User: Which surface does this antibody Fv cover on its target, a bacterial ABM domain-containing protein?

Target: MFRVIYEWRVPVDKMDEFQKVWRSTTDSIHHTVEGALGSFMLNSIEKPEKVLTIAKWRSRQDWELFWENSNPEKMQKMREIAERISVESFDEIEDRTKS

Starting Fv: VH: QVQLVQSGAEVKKPGASVKVSCKASGYIKEMDAFHWVRQAPGQGLEWMGRIFFHNGKTKYAPRLQDRVTMTRDTSTSTVYMELSSLRSEDTAVYYCARGSPLIPRDYYWGQGTTVTVSS VL: DVVMTQSPLSLPVTLGQPASISCKSSQSFLDSDGGSDINWFQQRPGQSPRRLIYEVSYRDSGVPDRFSGSGSGTDFTLKISRVEAEDVGVYYCMQSHKNLWTFGQGTRLEIK

Backbone model:
Amino acid sequence: MFRVIYEWRVPVDKMDEFQKVWRSTTDSIHHTVEGALGSFMLNSIEKPEKVLTIAKWRSRQDWELFWENSNPEKMQKMREIAERISVESFDEIEDRTKS
Amino acid sequence: QVQLVQSGAEVKKPGASVKVSCKASGYIKEMDAFHWVRQAPGQGLEWMGRIFFHNGKTKYAPRLQDRVTMTRDTSTSTVYMELSSLRSEDTAVYYCARGSPLIPRDYYWGQGTTVTVSS
Amino acid sequence: DVVMTQSPLSLPVTLGQPASISCKSSQSFLDSDGGSDINWFQQRPGQSPRRLIYEVSYRDSGVPDRFSGSGSGTDFTLKISRVEAEDVGVYYCMQSHKNLWTFGQGTRLEIK
């Protein structure tokens, strides 16, 4: 599996709005984009404006095609209220978490 | 700091080709795109095309697509723009620019390369 | 093809006064894939272009806060709250939708 971690800076007074926009964005991408398998969100306890969104993709190529061929208008509303600070991609080696 | 260093000035005759290089220092991120922009004397900025560094995929401005070729060499962190069948109206300063669609604040601009096409 | 139209094309301004430059796109970004991809560039006489604003309203590093960007849909604006002598030059808007760039024609700002 392929993972992408997005780091965001979200103003504290916009956090609820950001979560709502992210939820709508993630659901739309998961249902309409080939190979998109969803996302989850983390907010740093120590740095209140720091948010991570961790996406799951079927493959690196599916994620690359999403960015190369479609400007993800679905993420536009997120960028209007928060700044994307970094993006890093990963191969998922193993998941030993409990469901 | 990332820098983009372009090759030196060129003087060419009509009908020739020119190949301008743009070498990046530092780390090149996945999905980094290199764009070429030119500016004729007294004129505005004209986008020529771009190349994704990681896979070499290109898109060219429709006006130039029959004459422009962009390539990259991953071993030297260098991109190239070649313009063929040169005309006097191709006289311009040619810039490379590096940006990330993922991190829009990451943006770098080369110093420019003057290309003069004259008889 | 996206067309970016700037107005005015020539902008004489009294030193210390505000200035405003409009950029209109032929394509709406509210319902498209490129809604956050508006940039503003400054080119001082004899110099290379310098980006001032990215993603409509974010100032690039080292850009004074007298510069601000705004807009949505088809209409975007660069504002300078108080024009200084060093602001003389040509200003370009640029859209970068789908990694395809389109520049406006440029607006020449001069001190009158």
């Amino acid at each position: 599996m392929f993972r992408v971690i997005y780091e965001w800076r979200v103003p504290v007074d916009k956090m609820d709005e950001f979560q709502k926009v992210w939820r709508s964005t993630t659901d739309s991408i998961h249902h309409t984009v080939e190979g998109a398998l969803g996302s989850f969100m983390l907010n740093s306890i120590e740095k209140p404006e720091k948010v991570l969104t961790i996406a799951k993709w079927r493959s690196r190529q599916d994620w690359e095609l999403f960015w190369e061929n479609s400007n993800p208008e679905k993420m536009q509303k997120m960028r209007e209220i928060a700044e994307r600070i970094s993006v890093e991609s990963f191969d998922e080696i193993e998941d030993r978490t409990k469901s | 700091q990332v820098q983009l260093v372009q090759s030196g000035a060129e003087v060419k005759k009509p009908g020739a080709s020119v190949k301008v290089s743009c070498k990046a220092s530092g780390y090149i991120k996945e999905m980094d795109a290199f764009h070429w922009v030119r500016q004729a004397p007294g004129q505005g900025l004209e986008w020529m095309g771009r190349i994704f560094f990681h896979n070499g995929k290109t898109k060219y401005a429709p006006r130039l697509q029959d004459r422009v070729t962009m390539t990259r060499d991953t071993s030297t962190s260098t991109v190239y723009m070649e313009l063929s069948s040169l005309r006097s109206e191709d006289t311009a300063v040619y810039y490379c620019a590096r940006g990330s669609p993922l991190i829009p604040r990451d943006y770098y601009w080369g110093q420019g390369t003057t290309v003069t096409v004259s008889s | 093809d996206v067309v970016m139209t700037q107005s005015p094309l020539s902008l004489p301004v009294t030193l210390g006064q505000p200035a405003s430059i409009s950029c209109k796109s032929s394509q709406s970004f509210l319902d498209s894939d490129g809604g956050s991809d508006i940039n503003w560039f400054q080119q001082r006489p004899g110099q290379s272009p310098r980006r001032l604003i990215y993603e409509v309203s974010y100032r690039d590093s080292g850009v004074p806060d007298r510069f601000s960007g705004s807009g949505s849909g088809t209409d975007f604006t660069l504002k300078i709250s108080r024009v200084e002598a060093e602001d003389v030059g040509v200003y370009y808007c640029m859209q970068s939708h789908k990694n395809l760039w389109t520049f406006g024609q440029g607006t020449r700002l001069e001190i009158k």

Advisor: It covers a largely helical stretch from Arg60 to Arg79 and a neighboring strand from Arg84 to Ser89. All structures and effects here come from a model that predicts the complex and rates its interface, so none is measured. Binder residues carry HC or LC for heavy or light chain, numbered sequentially along each, and unprefixed residues are the target's. Each design is compared with the template, the best design so far.

User: What does LC Y54F do in the framework?

Advisor: It is predicted to be neutral, so the template stays. Removing the hydroxyl removes a hydrogen bond to Glu83, which apparently contributes little.

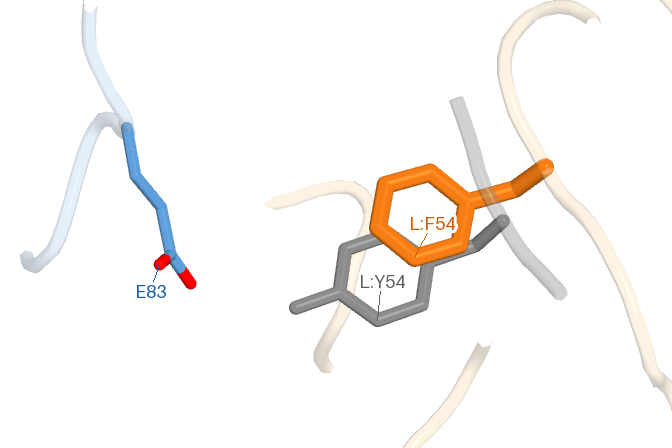
LC Y54F beside Glu83, with the old side chain gray, the new one orange and target residues blue. Throughout, dashed lines are the polar contacts of just the one model drawn; the text follows the consensus of the predictions, so the two can differ.

User: And LC D33F with LC G35N, in CDR-L1?

Advisor: The pair is expected to hurt and is dropped. The original residues only graze Glu73 and Gln76, respectively. The new design cannot be placed reliably, so contacts offer no explanation.

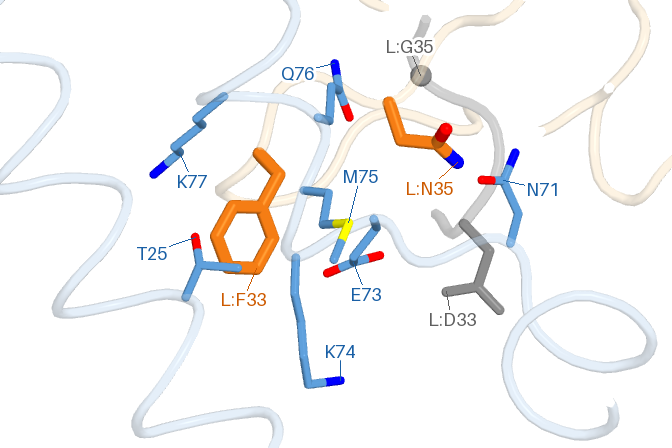
LC D33F and LC G35N, laid onto the template's pose near Glu73, Lys74 and Gln76.

User: What about HC K57R in CDR-H2?

Advisor: This is predicted to be beneficial and becomes the template. Like lysine, arginine lies against the helix residue Glu68 and forms a salt bridge with it, but the pose shifts. HC Asn55 gains a hydrogen bond to Glu64, HC Pro104 meets Arg79, and LC Asp37 meets Pro72. Meanwhile HC Ile103 loosens from the strand, and LC Tyr54 loses its bond to Glu83. Arginine's broader charged group may suit this acidic helix better.

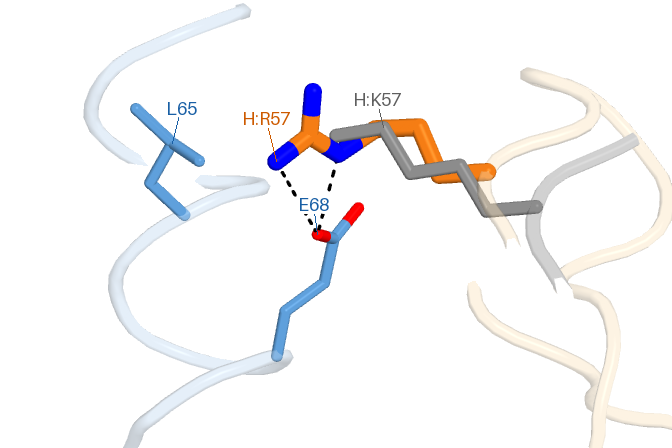
HC K57R beside Leu65 and Glu68.

User: How does HC R105Y fare in CDR-H3?

Advisor: It is predicted to be harmless, but is not kept. Arginine's salt bridge to Glu83 gives way to tyrosine's glancing contact with Glu83, Arg84 and Ile85. A new salt bridge between LC Asp33 and Lys74 may compensate.

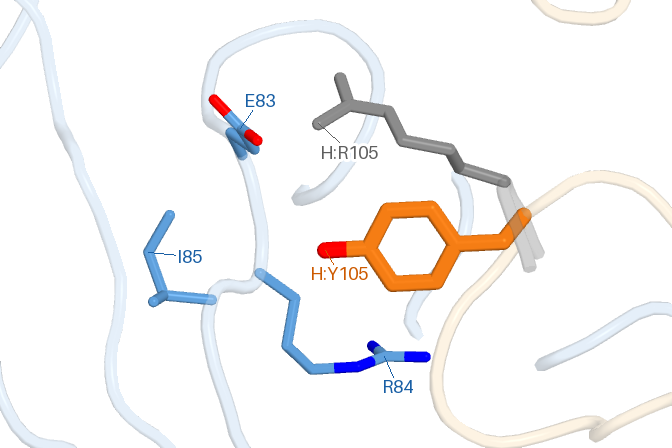
HC R105Y near Glu83, Arg84 and Ile85.

User: And HC E30I in CDR-H1?

Advisor: The prediction is neutral, leaving the template unchanged. Isoleucine gives up a salt bridge to Arg60 and a hydrogen bond to Ser89, yet rests against Arg60 and Trp63. Nonpolar contact seems an adequate replacement here.

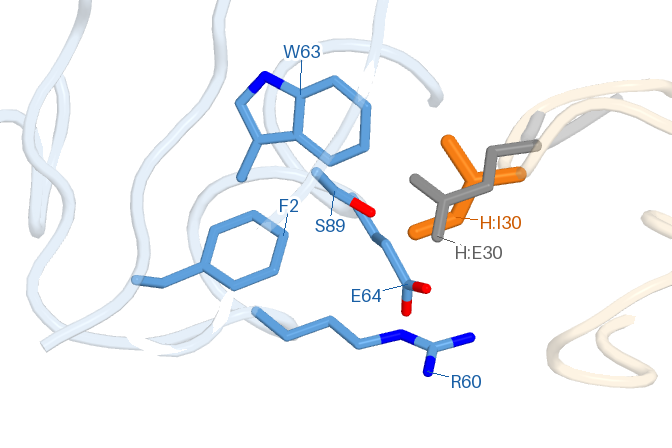
HC E30I among Arg60, Trp63 and Ser89.

User: What happens with HC F52K in CDR-H2?

Advisor: It is predicted to be strongly deleterious, so phenylalanine stays. The ring lies against Glu68, while the lysine design has no dependable pose. A positive charge might look suited to a glutamate, but the flat packing surface probably matters more.

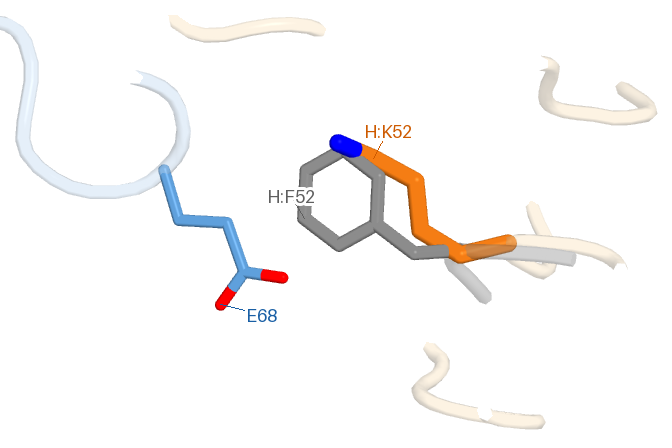
HC F52K beside Glu68.

User: What about HC R105L?

Advisor: Leucine is expected to hurt greatly and is rejected. It loses the Glu83 salt bridge and finds no lasting contact. The light chain also loses contacts with Asn71, Pro72 and the Arg79 backbone, though it gains one with Ser70. Since tyrosine is tolerated, charge alone cannot explain this; a long side chain with a polar end may be what fits.

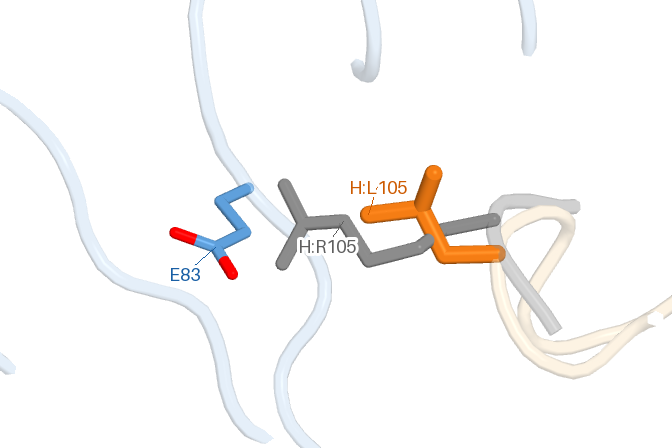
HC R105L next to Glu83.

User: Suppose HC N55S in CDR-H2 comes with HC I103Y in CDR-H3?

Advisor: Together they are expected to help, and both enter the template. Serine keeps the hydrogen bond to Glu68 but loses the one to Glu64. Where isoleucine only brushes the strand, tyrosine settles against Ser86 and Val87 and hydrogen-bonds to the Val87 backbone. Heavy-chain packing also extends over Leu65, Trp67 and Glu68, although some light-chain contacts disappear. Fuller coverage of the strand is a plausible reason, but this design cannot separate the substitutions.

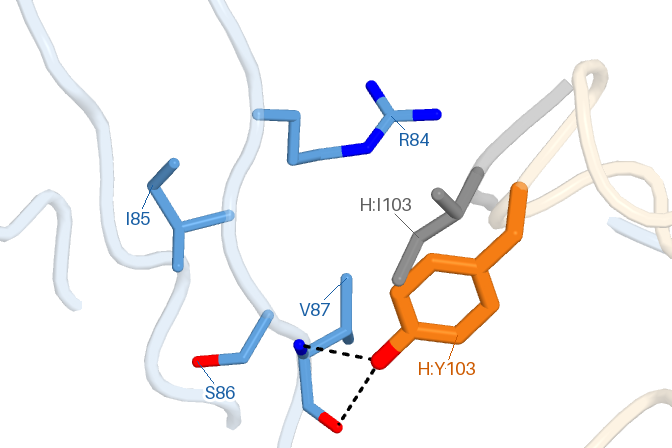
HC I103Y along the strand from Arg84 to Val87.

User: What does LC D37F do in CDR-L1?

Advisor: It is predicted to be neutral and is left out. Aspartate skims Asn71, whereas phenylalanine leans on Glu73 and Gln76. LC His97 loses its hydrogen bond to Asn71, perhaps offsetting the added packing.

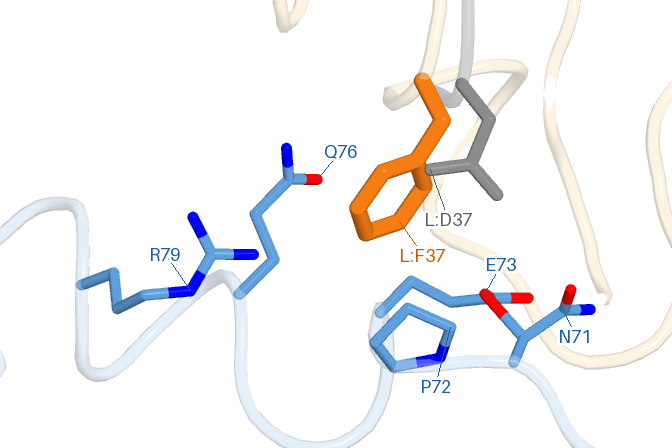
LC D37F near Asn71, Glu73 and Gln76.

User: And HC M31N in CDR-H1, together with HC R57K?

Advisor: That combination is predicted to be very harmful and is discarded. In the template, methionine lies across Trp63, Glu64, Trp67 and Glu68, while arginine forms salt bridges with both glutamates. The new pose is uncertain. Lysine is already the less favored residue at HC 57, and a short, polar asparagine probably covers the tryptophans poorly, but each one's share is unknown.

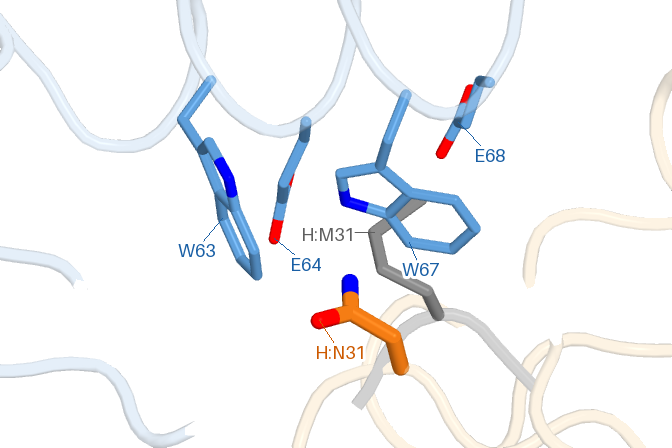
HC M31N facing Trp63, Glu64, Trp67 and Glu68.

User: How about LC D31R with LC S36Q, in CDR-L1?

Advisor: They are predicted to be deleterious as a pair, and neither is kept. Arginine removes a like-charge pairing with Glu73, contacts that residue and hydrogen-bonds to Gln76. Glutamine, however, loses the backbone hydrogen bond linking LC Ser36 to Gln76. That loss may outweigh the better charge match, though neither substitution is tested alone.

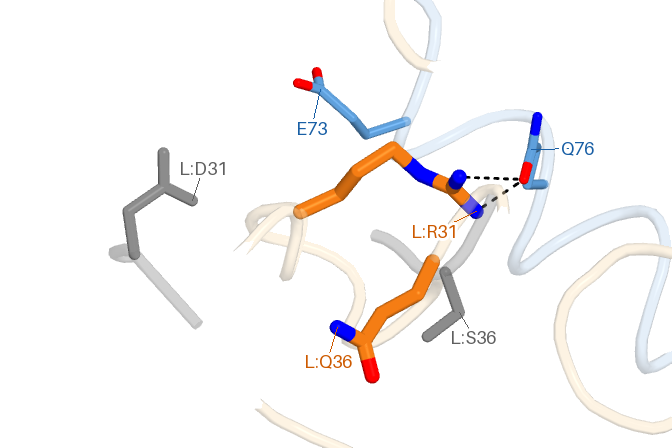
LC D31R and LC S36Q near Glu73 and Gln76, with the old binder laid onto the new pose.

User: What does HC R57Y do?

Advisor: It is expected to hurt badly, so arginine remains. Tyrosine still touches Glu68 but gives up the salt bridges to Glu64 and Glu68 and the contact with Leu65. This patch appears to want a positive charge, preferably arginine's.

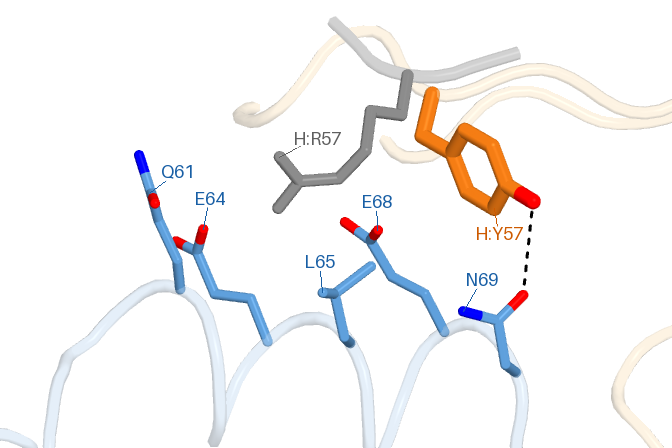
HC R57Y beside Glu64, Leu65 and Glu68.

User: And LC H97Y in CDR-L3?

Advisor: No real change is expected, and histidine stays. Both rings sit against the loop residue Asn71. Only histidine hydrogen-bonds to it, suggesting that this bond is dispensable.

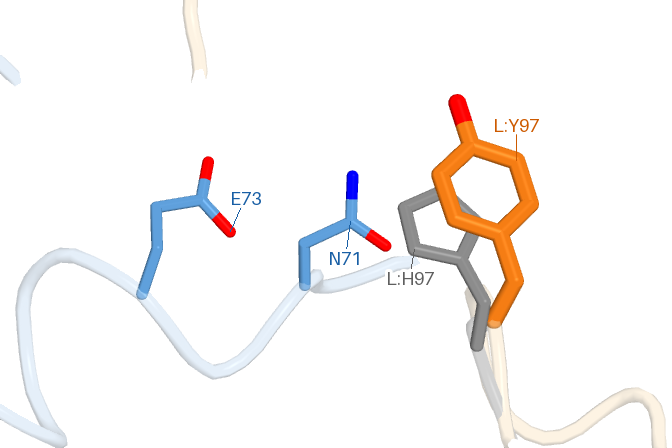
LC H97Y near Asn71 and Glu73.

User: What about HC Y103I plus LC E55S, the latter in CDR-L2?

Advisor: This design is predicted to be harmful and is set aside. Isoleucine still contacts Ser86 and Val87 but lacks the bond to the Val87 backbone, and serine loses the salt bridge to Arg79. LC His97 also leaves Asn71. Either substitution, or both, could be responsible.

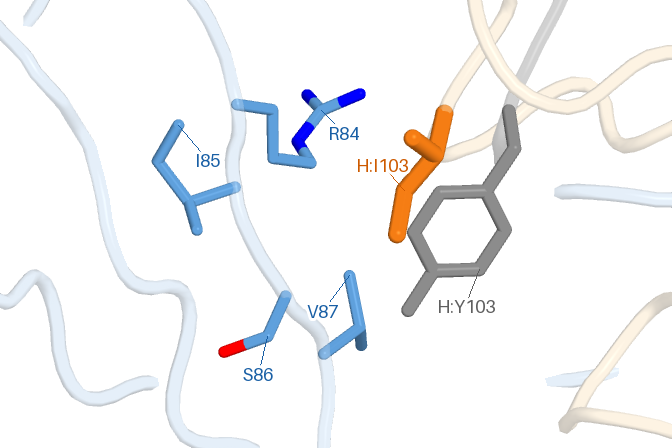
HC Y103I beside Arg84, Ile85, Ser86 and Val87.

User: How does LC G35A fare?

Advisor: Alanine is predicted to be harmless, with no gain to carry forward. Glycine only skirts Glu73 and Gln76, and alanine makes no consistent contact, as suits a peripheral position.

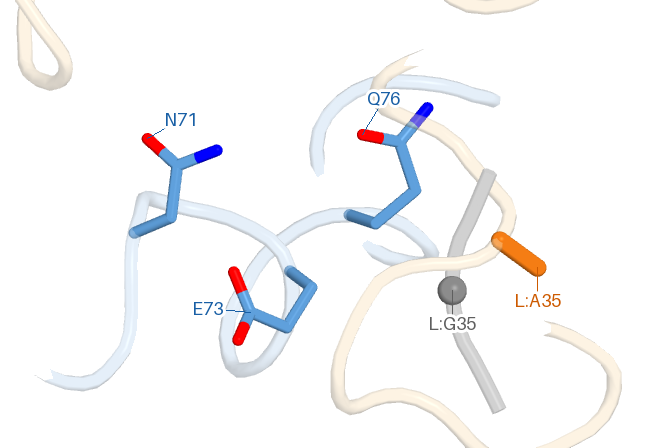
LC G35A near Asn71, Glu73 and Gln76.

User: And HC Y103F?

Advisor: It is predicted to be helpful and becomes the template. Phenylalanine cannot hydrogen-bond to the Val87 backbone, but its packing extends beyond Ser86 and Val87 to Arg84 and Ile85. Since only the hydroxyl differs, the ring's fit along the strand seems to count for more than that bond.

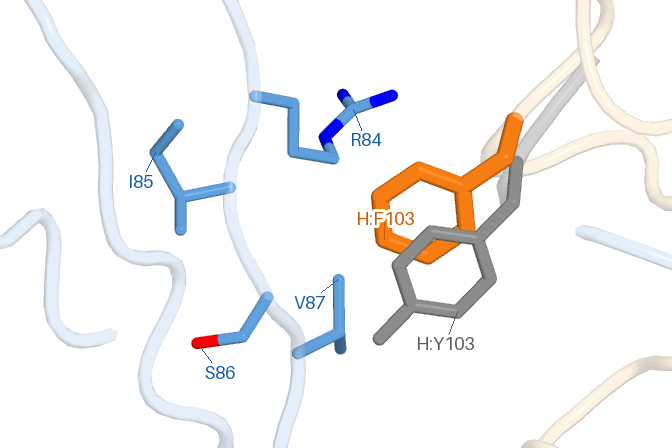
HC Y103F alongside the strand from Arg84 to Val87.

User: What happens with HC R50N in CDR-H2?

Advisor: The effect is predicted to be neutral, so the template stands. Arginine scarcely reaches Glu68, and asparagine has no stable contact, while HC Lys59 gains a hydrogen bond to Asn69. A positive charge merely near the acidic patch seems to add little.

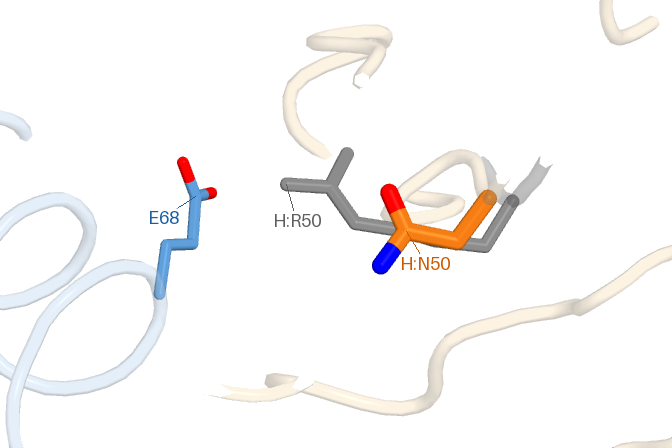
HC R50N near Glu68.

User: Which design ranks highest overall?

Advisor: The one carrying HC N55S, HC K57R and HC I103F relative to the start. It is predicted to be far better than the starting Fv, with a confidently modelled interface.

Its sequence: VH: QVQLVQSGAEVKKPGASVKVSCKASGYIKEMDAFHWVRQAPGQGLEWMGRIFFHSGRTKYAPRLQDRVTMTRDTSTSTVYMELSSLRSEDTAVYYCARGSPLFPRDYYWGQGTTVTVSS VL: DVVMTQSPLSLPVTLGQPASISCKSSQSFLDSDGGSDINWFQQRPGQSPRRLIYEVSYRDSGVPDRFSGSGSGTDFTLKISRVEAEDVGVYYCMQSHKNLWTFGQGTRLEIK

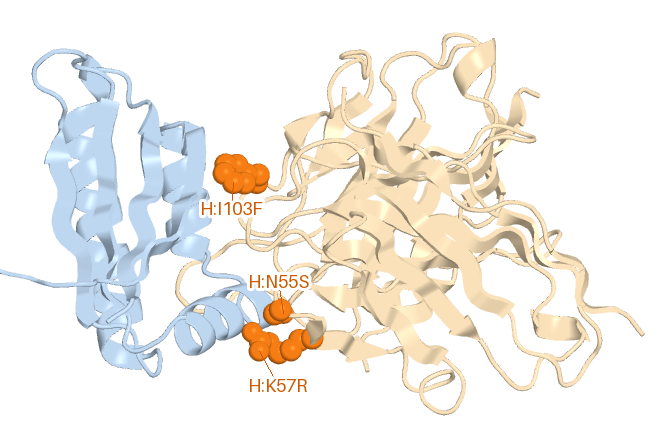
The whole final complex, with the target pale blue, the binder pale orange and side chains that differ from the start as orange spheres.

User: What does this target want from a binder?

Advisor: The predictions favor a heavy chain that holds both helix and strand. On the helix, they favor arginine at HC 57 to pair with Glu64 and Glu68, and phenylalanine at HC 52 against Glu68, where HC Ser55 adds a hydrogen bond. On the strand, they favor an aromatic ring at HC 103, with phenylalanine ahead of tyrosine. Nonpolar HC Met31 and HC Leu102 cover Trp63 and Trp67, and acidic LC Glu55 pairs with Arg79, though no design isolates their contributions. HC 105 accepts arginine or tyrosine.

The predictions argue most clearly against lysine at HC 52, tyrosine at HC 57 and leucine at HC 105. They also disfavor the paired CDR-L1 substitutions, while the single light-chain substitutions tried make little difference.